# A nanobody against a Myxococcia nucleotidyl transferase domain-containing protein

An aspartate on a loop gave the binding site its most distinctive feature, a negative charge directly beside two strand leucines. It belonged to the target, a nucleotidyl transferase domain-containing protein from Myxococcia.

Target sequence: MQALILCGGLSTRLGEITKEIPKVLLKIGQKTVLQHQVELLAEAGAKEIFLASGHLHDVLEAEVGDSLAGIPIRYVREHKRLGTGGAIKNAFAQMSDFPSFVLNGDILLDTSLRGMTEQLTPDMQGIILGVEVPDARSYGLLDLDGENHHIKQFIEKDPNYEGKGFINGGIYLFNESIQSLFPETDVFSIEYDVFQKADKLHAYPYSGAWIDIGTPERLAFAREHLVETVEKER

Starting nanobody: QVQLVESGGGLVQPGGRLRLSCAASGFTPAPLVLQWYRQSPGTERELVAAINTIINRTDYGDSVKGRFTISRDNAKTTVYLEMNSLKPEDTATYYCSALTQDARYWGRGTQVTVSS

In silico complex, binder last:
Amino acid sequence: MQALILCGGLSTRLGEITKEIPKVLLKIGQKTVLQHQVELLAEAGAKEIFLASGHLHDVLEAEVGDSLAGIPIRYVREHKRLGTGGAIKNAFAQMSDFPSFVLNGDILLDTSLRGMTEQLTPDMQGIILGVEVPDARSYGLLDLDGENHHIKQFIEKDPNYEGKGFINGGIYLFNESIQSLFPETDVFSIEYDVFQKADKLHAYPYSGAWIDIGTPERLAFAREHLVETVEKER
Amino acid sequence: QVQLVESGGGLVQPGGRLRLSCAASGFTPAPLVLQWYRQSPGTERELVAAINTIINRTDYGDSVKGRFTISRDNAKTTVYLEMNSLKPEDTATYYCSALTQDARYWGRGTQVTVSS
Repeated sequence: MQALILCGGLSTRLGEITKEIPKVLLKIGQKTVLQHQVELLAEAGAKEIFLASGHLHDVLEAEVGDSLAGIPIRYVREHKRLGTGGAIKNAFAQMSDFPSFVLNGDILLDTSLRGMTEQLTPDMQGIILGVEVPDARSYGLLDLDGENHHIKQFIEKDPNYEGKGFINGGIYLFNESIQSLFPETDVFSIEYDVFQKADKLHAYPYSGAWIDIGTPERLAFAREHLVETVEKER
Repeated sequence: QVQLVESGGGLVQPGGRLRLSCAASGFTPAPLVLQWYRQSPGTERELVAAINTIINRTDYGDSVKGRFTISRDNAKTTVYLEMNSLKPEDTATYYCSALTQDARYWGRGTQVTVSS
């Protein structure tokens, strides 16, 4: 199995923090975000991992090299911003072993990804981690149907929505057929330009521990609380 | 609704042992950090032990290190505090705490009394 981690692009949410160090090289505990994700993918059966990189690529390659946690590392360098969809399309041109995982480089969670591989069928375009949150108002909501959690549509942010919902958790397992939905353009969003048009995507529902560390507040939270957990109450 | 329910407190002699349990329910996503705190009358609440759920790492306060052990069940819905070599100074109300991205939650506490 091959996998892709989206490491590229300027992180406007993290601004000053990521000017000198790629976001995936920031440490949570003794390990970088990248090390956590590589170990998660290795446990799920990944034998080769591609890094989509553009922001500070030379720093990333110098620090990581050609393997991590015993897994071969390949680089897909981006010379301009491609968006999430463009980055995946660009990397998939160099990948040959499907189904393949695609991870947002900001995601940490407490689960095995093998459950997603067990639920994916050949007739699906892919399966998406669907994270249940207590207030889905500020997120794009997954409109799920049936016992196999078919995604009928992605619902854009709705300030009037109230209550629990499943959101896009930033982890995908794609069959090769997802590529038939890619626009011919170089720059596009995987969510808005692909997922919203897909008719054979399913969700993997998940309510375990999950965090997106893509903002300074979330990263600071993770560094303070997920690493050195014996602290005075505050 | 989210809920933390402690159990396993009681009266024990010095040198004894107890096992506290905390059932965590209704959390989605699940808590990122599960912790035990304790408080004696007239004192501030003291962090005793913590487990980070994503990296599965445990940490302990200096006064209990080597005597207490935090762990989770296989289903990851219950957190435990195994307390060995108990001392009168360990007498306190013990609280389970869960830290999510949005807030910290508290259980109602369970009393541990260590006396001869």

Every structure and outcome here was predicted from a model of the interface, not measured. Residues are numbered sequentially along each chain, not by an antibody scheme.

In the starting model, binder framework residues R72 and K76 formed salt bridges with that aspartate, target D110. Of the binder's three recognition loops, CDR1 lay against target E132, S207 and G208, CDR2 reached target L108, L109 and L226, and CDR3 met target I211 and F221. Each round introduced mutations into the template, the best binder up to that point.

## The three loops

Round 1 combined T28P, P29G, R57K and L99S, and scored far below the template. Binder T28 had hydrogen-bonded to target E132, and binder L99 had rested on target F221 and H225. Proline cannot donate a hydrogen bond and serine offers little nonpolar surface, so both contacts may have suffered, although the variant could not be placed reliably.

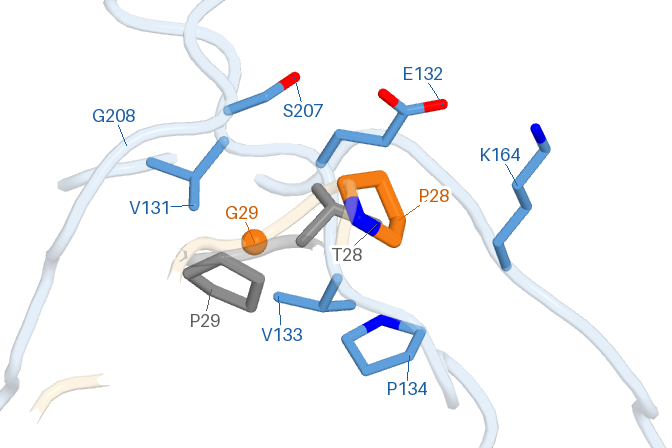
T28P and P29G near target E132 and V133, with old side chains in gray, new ones in orange and target residues in blue. Each close-up shows one of several predicted models, with close polar atoms joined by dashes; the text goes by what most predictions agree on, which may be fewer bonds.

With L32Y and T53I, round 2 also scored far below the template. Binder L32 had fitted against target I211 and F221, whereas binder T53 only grazed the site. No dependable complex emerged, but tyrosine may have been too large or polar for that hydrophobic patch.

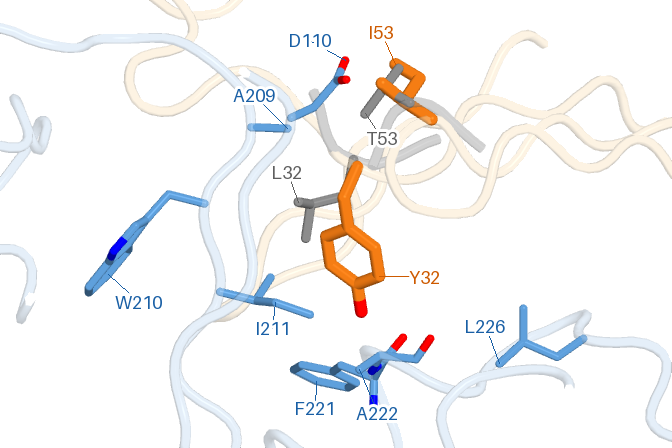
L32Y and T53I beside target D110, I211 and F221.

Round 3 introduced A30G, N52D, I55V and D59S, scoring far below the template. The original side chains had met target G208, L226, H36 and T229, respectively. A carboxylate beside target L226 was one plausible cost, though the new arrangement remained uncertain.

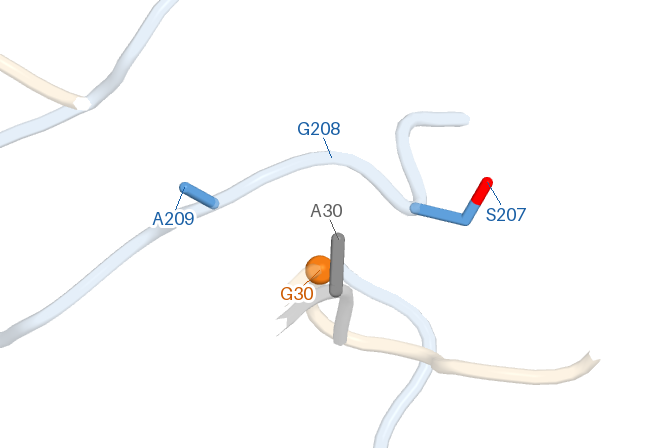
A30G alongside target S207, G208 and A209.

R57M and L99F, in round 4, scored far below the template as well. Binder R57 had made little contact, so suspicion fell on phenylalanine, whose rigid ring may not have fitted where leucine met target F221 and H225. No trustworthy geometry was available to confirm this.

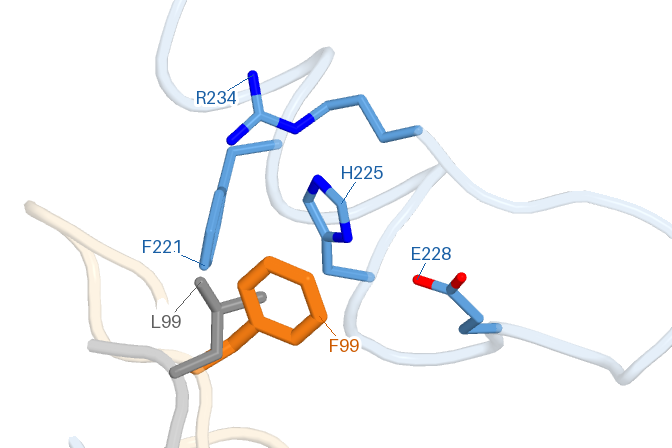
L99F beside target F221 and H225.

Round 5 brought together T28P, P29G, T53I and L99F, and the variant scored far below the template. It again replaced side chains facing target E132, V133 and F221, and its position on the target was unresolved. Each mutation had already appeared in a losing combination, but never alone.

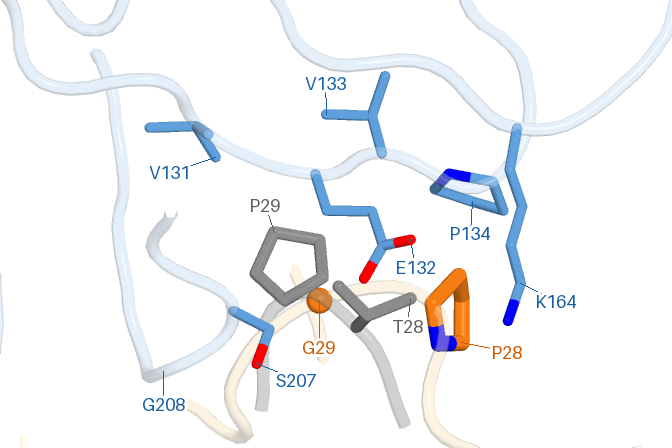
T28P and P29G, laid onto the template's pose, near target E132 and V133.

In round 6, F27Q, P29Q, P31F and A50N scored far below the template. Binder P29 had leaned on target V133, and binder A50 on target T229, while the other two were peripheral. The new contacts were unclear, but removing two prolines may have loosened CDR1.

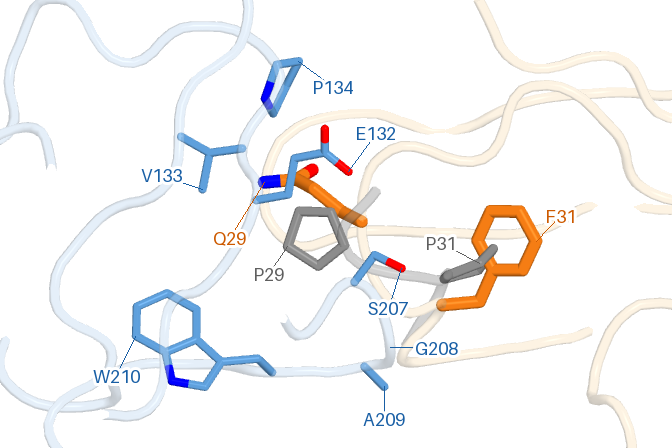
P29Q and P31F, superimposed on the template's pose, near target V133 and A209.

## CDR2 and the target loop around L226

Round 7 paired N52I with D102E and scored above the template. Binder N52 had touched target L226, whereas isoleucine reached both target L226 and V227, a nonpolar surface suited to its branched hydrocarbon. Binder position 102 made no lasting contact before or after, making N52I the likelier contributor, though it was not tested alone. Both mutations were carried forward, and in the new template binder T53 and R57 lay against target D110 and E228, respectively.

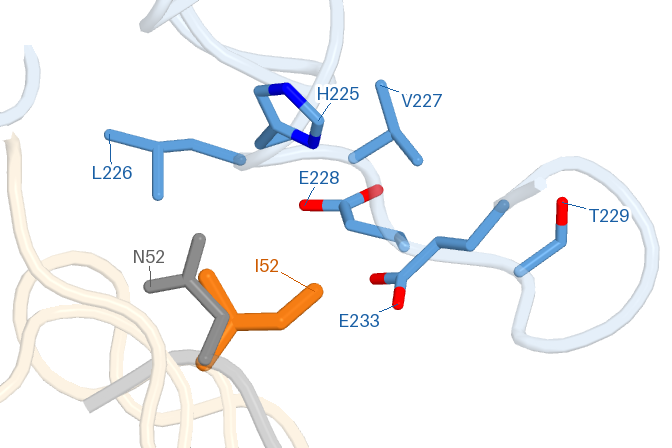
N52I beside target L226 and V227.

## The CDR1 backbone and target G208

T28L, A30L, V33F and T53H left round 8 scoring far below the new template. Binder A30 had formed backbone hydrogen bonds with target S207 and G208, a close approach that probably left little room for leucine. All four side chains grew, however, and without a credible complex the cause stayed open.

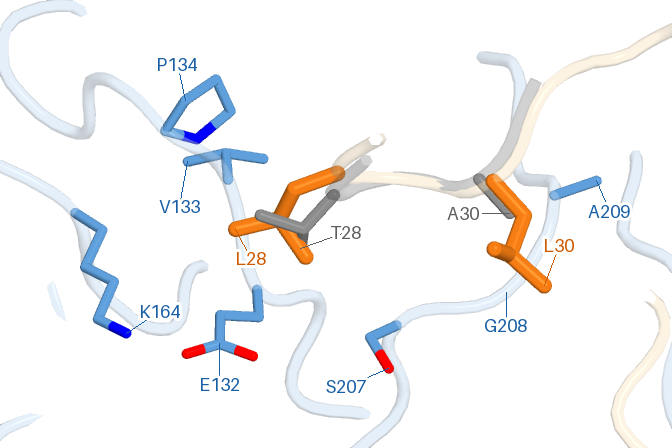
T28L and A30L near target E132, S207 and G208.

Round 9, with A30G, T53I, I55V and R104E, scored below the template. Glycine preserved the backbone bonds but gave up alanine's packing on target G208, and the shorter valine held target H36 while losing target I28. Binder I53 still met target D110, and binder position 104 had no steady partner. Elsewhere, binder I52 lost target V227 and binder Q101 lost its hydrogen bond to target W210, suggesting an accumulation of small losses.

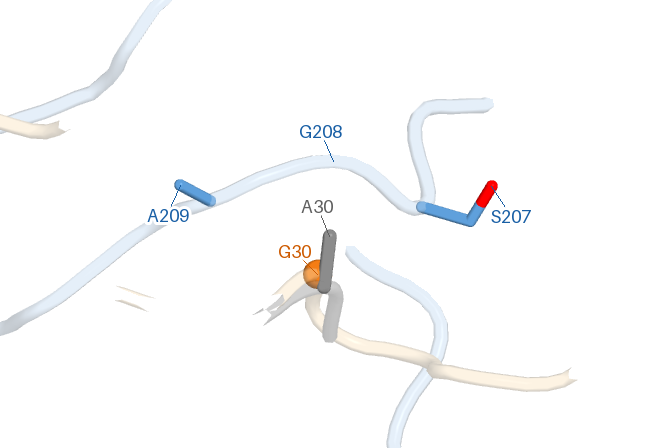
A30G against target S207, G208 and A209.

## The target strands and neighboring loops

Round 10 carried F27Q, P29N, I52V and I54Y, and scored far below the template. Binder I54 had nestled among target L108, L109, A209 and L226. Tyrosine kept the first two and extended to target I28, H36, D110 and I211, while binder V52 fell short of target V227. The nanobody shifted, and although binder Q27 and N29 found new hydrogen bonds, binder A30 lost its backbone pairing. The added contacts apparently did not compensate.

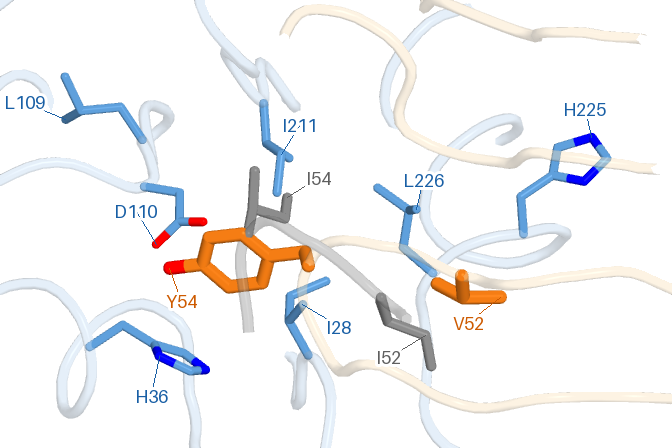
I54Y and I52V among target H36, L109, D110 and L226.

The round 11 set, A30V, I52L, D59W and T100G, scored far below the template. Valine may have crowded the backbone pairing at target G208, and tryptophan put considerable bulk where aspartate had touched target E228. The model was too uncertain to separate these possibilities.

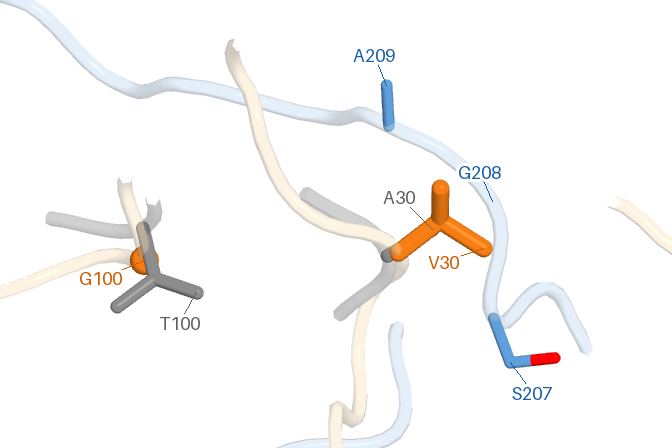
A30V and T100G, shown with target S207, G208 and A209.

In round 12, P29K, I52T, I54L and Q101L together scored far below the template. Binder L101 exchanged a hydrogen bond for wider packing, and binder K29 and L54 kept most of their predecessors' partners. Binder T52, however, merely brushed target L226 and missed target V227, while binder A30 lost its bond to target G208. These losses plausibly outweighed any gain.

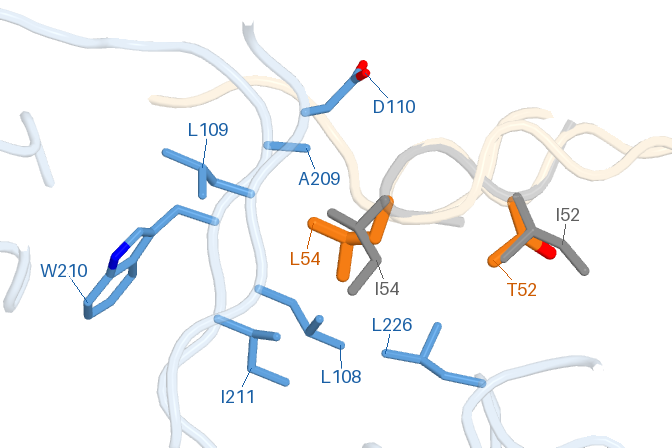
I54L and I52T near target L108, L109 and L226.

## CDR1, CDR3 and their partners, target E132 and F221

T28I and T53I scored below the template in round 13. Binder I28 still touched target E132 but, lacking threonine's hydroxyl, no longer hydrogen-bonded to it. Binder I53 gained contact with target A209, yet CDR1 also lost its packing on target V133 and its bond to target G208, which suggested a less well seated loop.

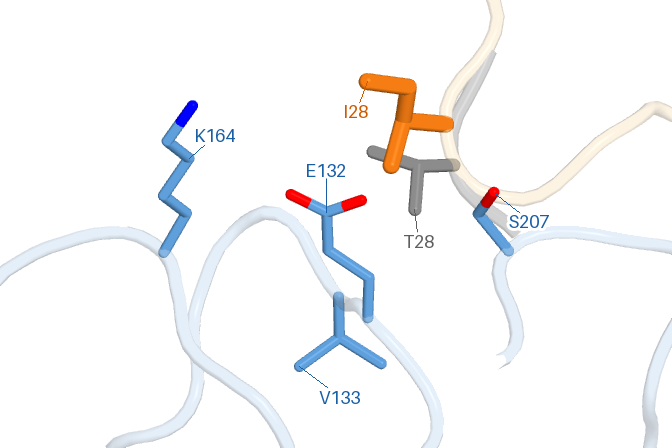
T28I beside target E132 and V133.

Round 14 introduced P29S, A30G, R57S and Q101L, and scored above the template. Binder Q101 had touched target I211 and hydrogen-bonded to the backbone of target W210. Leucine gave up that bond but covered target I211, R218 and F221, where aliphatic and aromatic surfaces suit a nonpolar partner. Binder S57 added a hydrogen bond to target E228, which arginine had only rested against.

Binder S29 made just glancing contacts, but binder T28 took over the packing on target V133, and binder G30 retained the backbone pairing. Since A30G and Q101L had also appeared in lower-scoring variants, the gain could be assigned only to the combination. All four mutations entered the template.

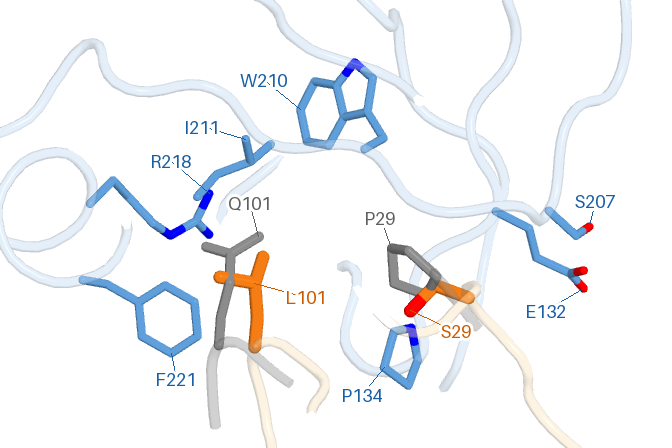
Q101L and P29S, shown with target E132, I211, R218 and F221.

With S29E, G30N, I52N and L101F, round 15 scored far below that template. The mutations put a negative charge near target E132, added a side chain beside target G208, returned a polar residue to target L226 and set a ring against target F221. Any of these could have contributed, and no reliable binding mode was found.

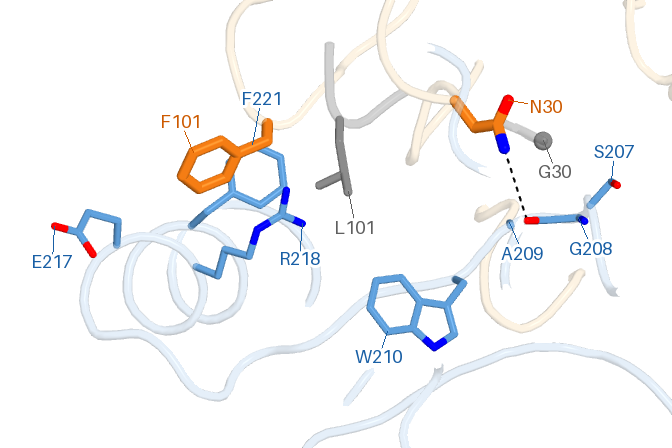
L101F and G30N near target G208, R218 and F221.

## The interface as a whole

The best design came from round 14. It carried P29S, A30G, N52I, R57S, Q101L and D102E, scored far above the starting nanobody and had a confidently predicted interface.

Best design: QVQLVESGGGLVQPGGRLRLSCAASGFTSGPLVLQWYRQSPGTERELVAAIITIINSTDYGDSVKGRFTISRDNAKTTVYLEMNSLKPEDTATYYCSALTLEARYWGRGTQVTVSS

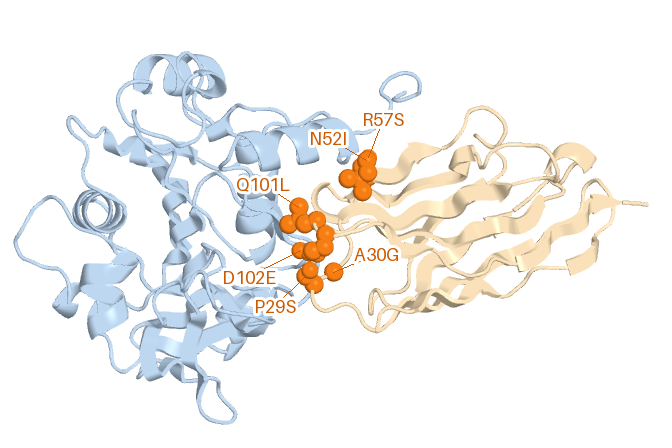
The whole final complex, with the target in pale blue, the binder in pale orange and side chains that differ from the start as orange spheres.

The predictions favored aliphatic binder side chains on the target's nonpolar patches: isoleucine at 52 for target L226 and V227, isoleucine at 54 for target L108 and L109, and leucines at 32, 99 and 101 around target F221. They also favored glycine or alanine at binder position 30, where the backbone paired with target S207 and G208, and threonine at 28 beside target E132. Polar contacts completed the interface, with binder S57 bonded to target E228, binder D59 to target T229, and the unvaried binder R72 and K76 to target D110.

The predictions disfavored variants with anything larger than alanine at binder position 30, replacements for isoleucine at 52 or threonine at 28 and 53, or aromatic rings at 32, 54, 99 and 101. Because mutations always came in groups, these preferences remained inferences, but together they pointed toward moderately sized hydrophobic side chains around an uncrowded backbone pairing.